Designing a minibinder against an HTH domain protein from Natronomonas

The site on this HTH (helix-turn-helix) domain protein mixes nonpolar side chains with acidic and basic ones. A binder must cover the nonpolar surface without stranding the neighboring charges away from water or a partner. All structures and outcomes here are computational predictions, and none has been tested experimentally.

Target sequence: MAREDDPVELGVQLLARLEDAELSLPDVIDRIETVSTHPETTRAILETAERRGHIRRDGETVTPVSGRFLSFDSEVISRKGDFECRRCGASISTGYFMQLEAGEHGPFGSSCIRKVTGRE

Starting binder sequence: PSVDELIDEMYEEAMEADDETVLPELKKYLERIIELLEEEKEASGGSPESSARFRRQKRRFRPFMRRILRKYNSEDLLDLYLDMLEAFEEAMQ

Modelled complex:
Amino acid sequence: MAREDDPVELGVQLLARLEDAELSLPDVIDRIETVSTHPETTRAILETAERRGHIRRDGETVTPVSGRFLSFDSEVISRKGDFECRRCGASISTGYFMQLEAGEHGPFGSSCIRKVTGRE
Amino acid sequence: PSVDELIDEMYEEAMEADDETVLPELKKYLERIIELLEEEKEASGGSPESSARFRRQKRRFRPFMRRILRKYNSEDLLDLYLDMLEAFEEAMQ
């Protein structure tokens, strides 16, 4: 499958790698919207991640469920270029990209990729 | 009132309120905005100028809505947020 042509799977895999102990609904939406702002895709990511057990949802509280955290040493690649960070929209000259099974997700600035994964 | 004015009014009401008794009023704002987006889409016929306007409004709306969702953390508001994103997507077609 070509990279980035399954945004639902990309979003689900992102949620499966989060380091956060607990998230509110808007925090989860923030993460999903780095993949897609299309509302049908957003709904599909939430529903699929919950159905597969990657998140537990108790009302408005979301708990990421165990999985292997993203390895920044082996699963993040940086590239020089002229990018816009997918989290904050800022212009950046170095983009960081997660290497997920469904494809590559980015670019992010260095601080934003830590925030998106729940490492900061 | 315009879409932008309704967004501003909704945001002000949401941030000034002390508890969840404001939620029905926020829902009314969101429903009115959705109706107005549908009317403006039909009137505009999908021109590049109207599509650019809707795109700017969506960009403005998203951060306001995220702050509201953080304050109230409501499943009902999340559903309406997604409905409004759908309305923006259709308006930009």

The binder, a 93-residue minibinder, meets the site with helices 3 and 4 and the loop between them. Each variant is compared with the parent sequence, meaning the best design up to that point. Substitutions are always in the binder.

1. Glu75Ile and Leu82Glu alter helix 4, where Glu75 forms a salt bridge with target Arg57 and Leu82 packs against target Pro39, Thr42 and Arg43. The variant ranks lower. It has no reliable docked position, so new contacts cannot be assigned. Burying a carboxylate in place of leucine may be costly, though either substitution could be responsible.

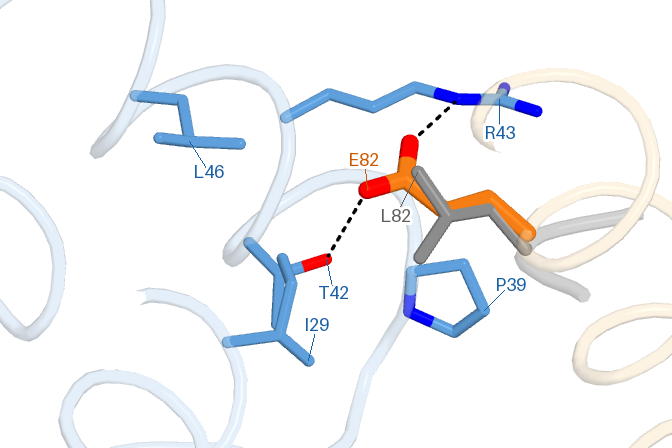
Leu82Glu near target Pro39, Thr42 and Arg43, with the old side chain gray, the new one orange and target residues blue. Dashes in these pictures mark polar contacts in a single prediction; only those that persist from model to model count as bonds in the text.

2. Leu69Ile and Leu85Asn replace leucines that rest on target Pro26 and Pro39, respectively. The pair is predicted to be damaging, and the binder's placement becomes uncertain. Proline rings offer nonpolar surface, which polar asparagine may cover poorly and branched isoleucine may meet at a different angle.

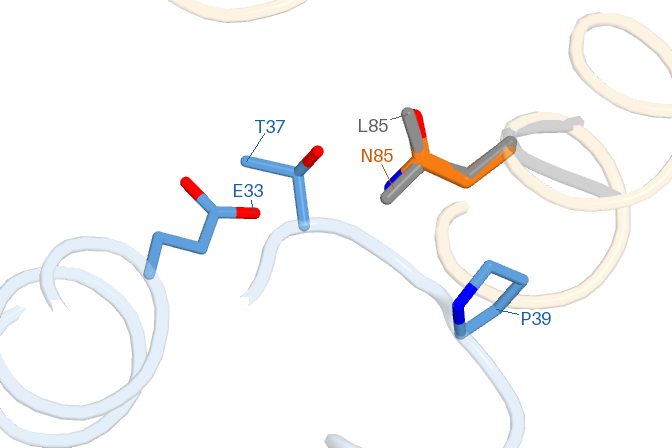
Leu85Asn, overlaid on the earlier pose, near target Glu33, Thr37 and Pro39.

3. Lys58Tyr removes a helix 3 hydrogen bond to target Thr37, and Asp79Glu lengthens a helix 4 acid that only grazes target Arg43. The predicted gain is large, and both substitutions enter the parent sequence. Tyr58 hardly touches Thr37, but Glu79 forms a salt bridge with Arg43. Its extra methylene probably supplies the necessary reach, although its effect is not isolated.

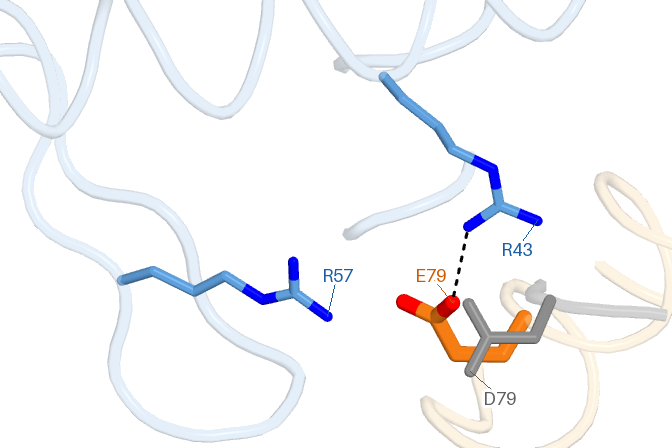
Asp79Glu with target Arg43 and Arg57.

4. Ser74His changes a loop residue that brushes target Leu25 and Glu60, while Leu82Gln replaces the leucine against target Thr42 and Arg43. By the model, this variant is much less likely to bind. No dependable pose emerges. A polar group at 82 is again suspect, but the bulkier histidine could also disturb the loop.

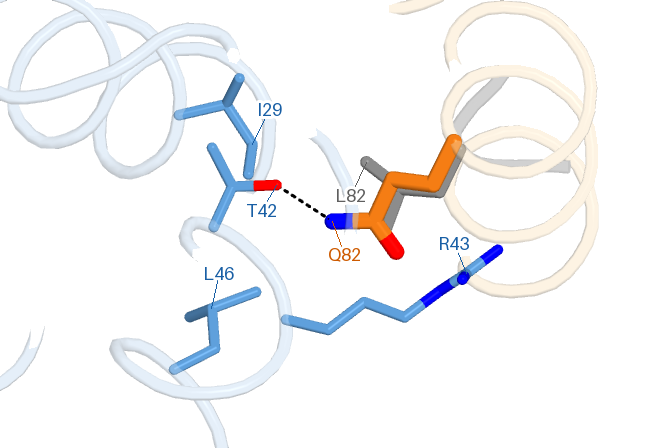
Leu82Gln among target Ile29, Thr42, Arg43 and Leu46.

5. Glu75Asp shortens an acid that contacts target Leu25, Arg57 and Glu60, and Asp83Arg reverses a helix 4 charge paired with target Arg43. The result is a large predicted loss, with no trustworthy docking. Arg83 would probably repel Arg43, and the shorter residue at 75 may add to the cost.

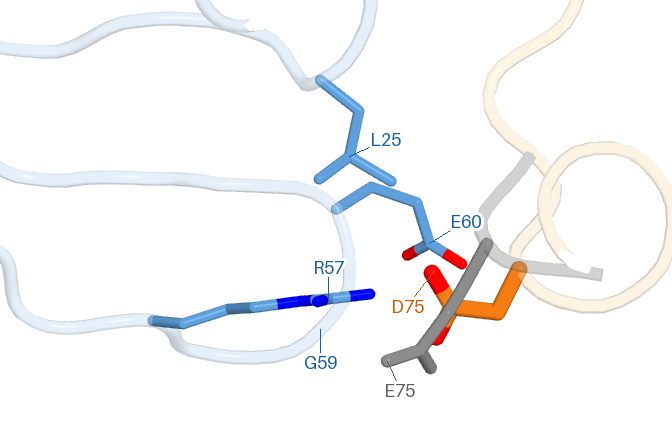
Glu75Asp, overlaid on the earlier pose, beside target Leu25, Arg57 and Glu60.

6. Asp83Glu alone lengthens that same partner of target Arg43. The variant ranks lower. Glu83 keeps the charge but loses the salt bridge, scarcely reaching the arginine. The swap that created an ion pair at 79 thus breaks one at 83, suggesting that geometry matters along with charge.

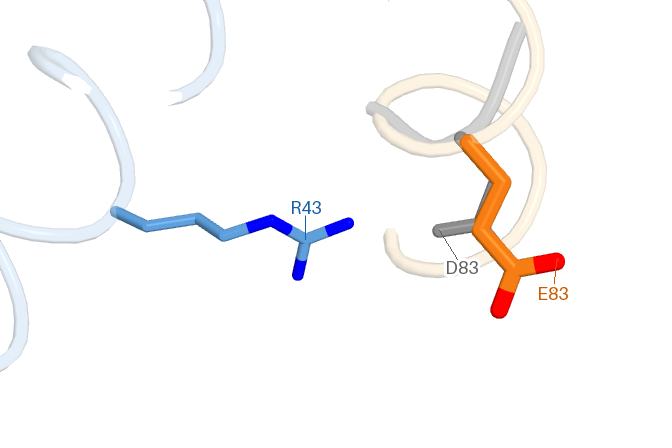
Asp83Glu beside target Arg43.

7. Arg66His is combined with Asp83Glu, at the acid paired with target Arg43. From helix 3, Arg66 bridges to target Asp30 and Glu33, lies against Ile29 and hydrogen-bonds to the Pro26 backbone. The combination is predicted to be severely damaging, and its pose is unresolved. Since Asp83Glu alone costs less, histidine probably contributes, being too short and too weakly charged to replace arginine.

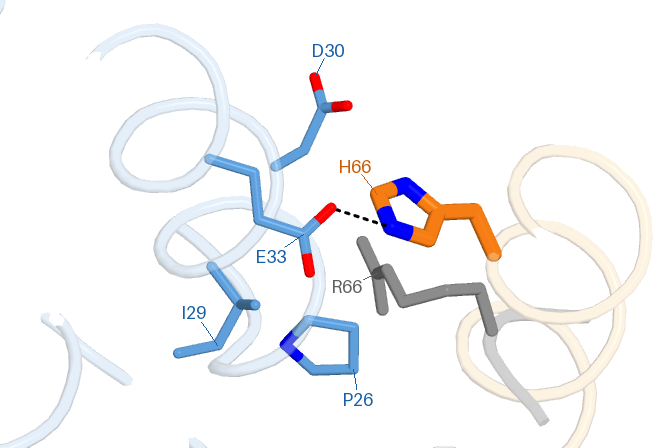
Arg66His facing target Pro26, Ile29, Asp30 and Glu33.

8. Glu79Trp replaces the acid bridging to target Arg43, and Leu82Pro replaces the leucine on target Thr42 and Arg43. The pair is predicted to be tolerated, ranking about level with the parent sequence, which is retained. The binder shifts: Trp79 packs against target Leu25, Arg57 and Val62 and hydrogen-bonds to the Gly59 backbone, while Pro82 makes only glancing contact. Proline usually strains a helix, so the new tryptophan contacts may be compensating.

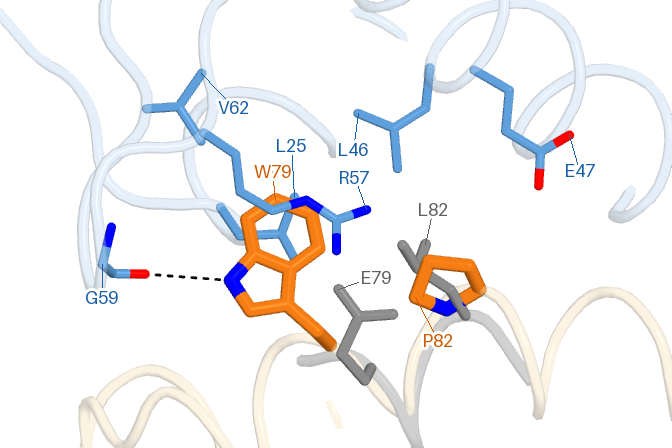
Glu79Trp and Leu82Pro, with the old binder overlaid on the new pose, near target Leu25, Leu46, Arg57 and Val62.

9. Tyr58Gln changes a residue that just skims target Thr37. Its companion, Glu86His, removes a helix 4 acid that lies on target Pro39 and pairs with Arg43. The ranking is essentially unchanged, and neither is kept. Gln58 has no persistent contact, and His86 only grazes target Pro39 and Glu40. The ion pair may be dispensable because binder Glu79 and Asp83 also serve Arg43.

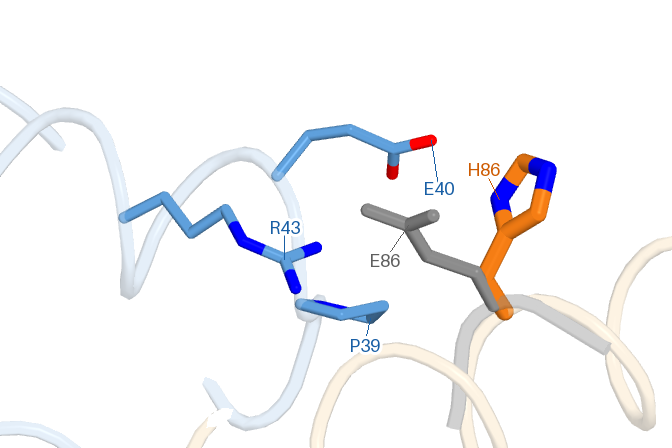
Glu86His near target Pro39, Glu40 and Arg43.

10. Arg70His replaces a helix 3 arginine that touches target Pro26 and bridges to Asp27 and Asp30. Leu78Trp enlarges a helix 4 leucine seated on target Leu25 and Ile29. The variant ranks far lower and cannot be placed with confidence. Lost charge pairing, crowding by the indole ring, or both could explain this.

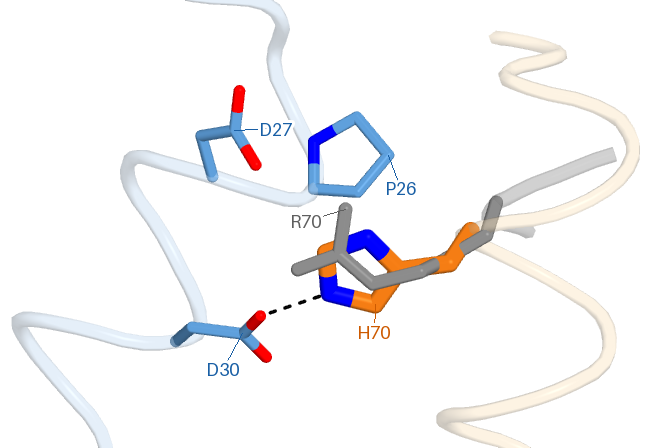
Arg70His facing target Pro26, Asp27 and Asp30.

11. Asn73Met changes a loop residue that hydrogen-bonds to the target Leu25 backbone and packs against Pro26 and Glu60. Glu75Asp again shortens the partner of target Arg57. A large loss is predicted. Met73 keeps the packing but loses the hydrogen bond, while Asp75 keeps the salt bridge but loses its contacts with Leu25 and Glu60. The salt bridge apparently cannot make up for weaker anchoring around the loop.

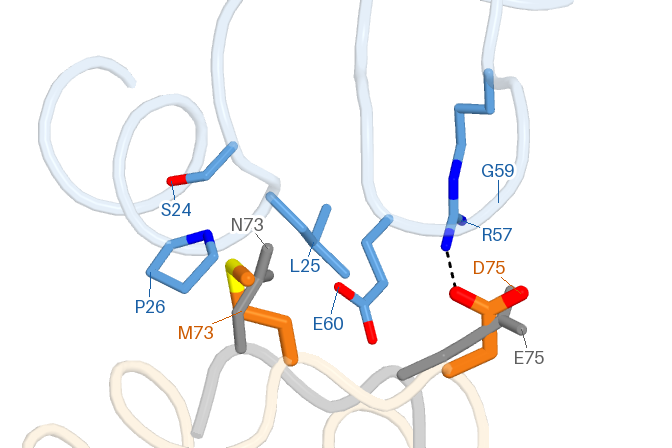
Glu75Asp and Asn73Met near target Leu25, Pro26, Arg57 and Glu60.

12. Arg62Lys alters the helix 3 partner of target Glu33, and Glu75Gln neutralizes the acid paired with target Arg57. These are predicted to be tolerated, without displacing the parent sequence. Lys62 preserves its salt bridge. Gln75 hydrogen-bonds to Arg57 and keeps a backbone hydrogen bond with target Glu60, so a charge at 75 appears unnecessary.

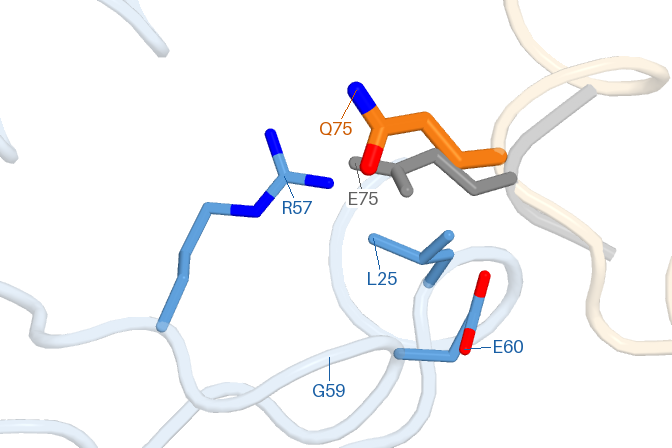
Glu75Gln with target Leu25, Arg57 and Glu60.

13. Asn73Thr, made alone, replaces the loop amide that contacts target Leu25, Pro26 and Glu60. The model finds the variant much less likely to bind. Thr73 touches only Glu60, and binder Glu75 also slips off Leu25. Threonine, like methionine, fails to make the hydrogen bond to the Leu25 backbone, suggesting that asparagine's length and amide fix this loop in place.

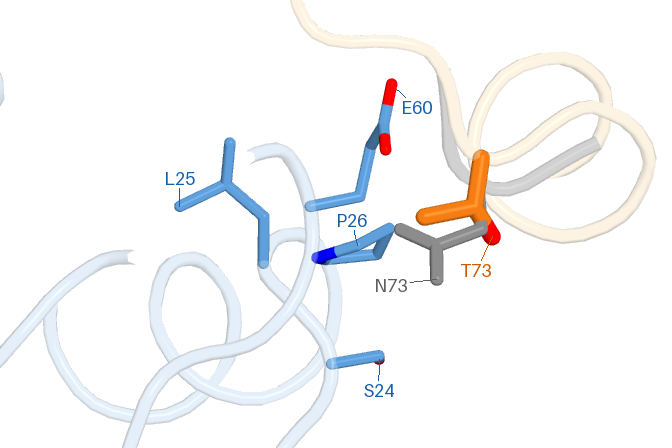
Asn73Thr beside target Ser24, Leu25, Pro26 and Glu60.

14. Ser51Leu changes a helix 3 residue with no lasting target contact. Glu75Ala trims the acid that bridges to target Arg57 but also lies near the like-charged Glu60. The pair is predicted to be advantageous and is carried forward. Ala75 gives up the bridge yet keeps its packing and backbone hydrogen bond with Glu60, and binder Asn73 gains contact with target Ser24. Relief of repulsion may help, as may better helix formation by Leu51, which remains outside the interface.

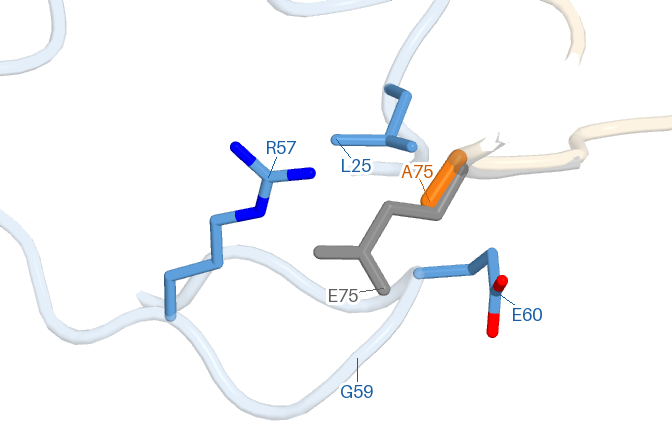
Glu75Ala near target Leu25, Arg57 and Glu60.

15. Leu69Gly removes a side chain that now barely meets target Pro26, and Glu79Trp again replaces a partner of target Arg43. The variant ranks far lower. Gly69 remains marginal, and Trp79 rests on target Leu46, without the contacts it made in variant 8. The lost salt bridge may therefore go uncompensated, and glycine may also loosen helix 3.

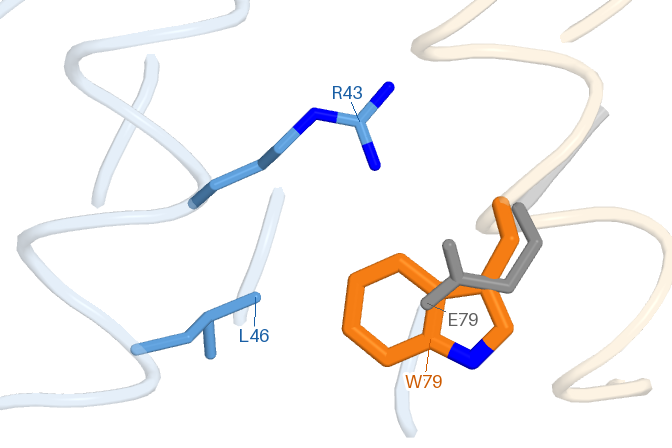
Glu79Trp with target Arg43 and Leu46.

16. Asp19Gln neutralizes a loop residue that makes no steady contact with the target. The variant ranks higher and becomes the parent sequence. Gln19 is equally uninvolved, while binder Arg62 and Ala75 lose packing against target Thr37 and Glu60, respectively. The contacts do not explain this predicted gain.

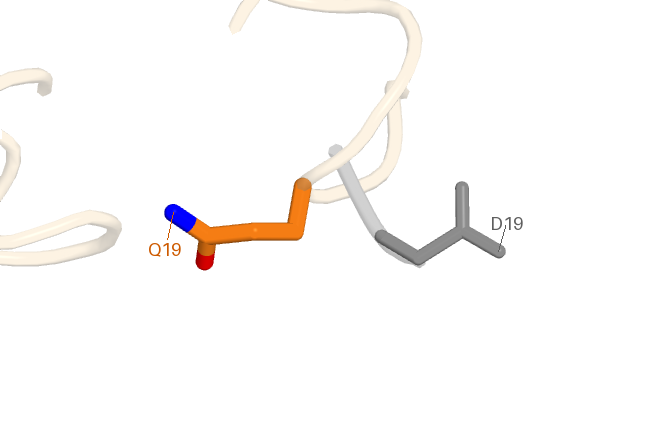
Asp19Gln, with the old binder overlaid on the new pose and no target residue near enough to draw.

The best design is variant 16, which carries Asp19Gln, Ser51Leu, Lys58Tyr, Glu75Ala and Asp79Glu. It ranks far above the starting binder, and its interface is modelled with confidence.

Final binder sequence: PSVDELIDEMYEEAMEADQETVLPELKKYLERIIELLEEEKEASGGSPESLARFRRQYRRFRPFMRRILRKYNSADLLELYLDMLEAFEEAMQ

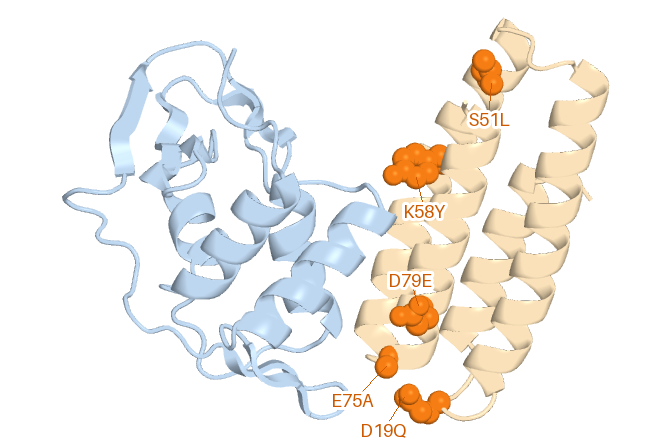
The final complex, with the target pale blue, the binder pale orange and side chains that differ from the start as orange spheres.

The predictions favor a binder whose helix 3 presents long, basic side chains to target Asp30 and Glu33: arginine at 66 and 70, and arginine or lysine at 62. On helix 4 they favor acids of matched length around target Arg43, with glutamate at 79 and aspartate at 83, while Glu86 appears more replaceable. Between these charged regions, the binder's Leu69, Leu78, Leu82 and Leu85 cover target Pro26, Leu25, Ile29, Thr42 and Pro39, though the evidence for them comes from paired substitutions. At the connecting loop, the model prefers Asn73, bonded to the target backbone, and a neutral alanine at nearby 75 serves well.

The clearest things to avoid are replacing Asn73 and lengthening Asp83, each predicted to be damaging by itself. Paired substitutions also caution against histidine at 66 or 70, polar residues at 82 or 85, tryptophan at 78, glycine at 69, aspartate at 75 and a positive charge at 83.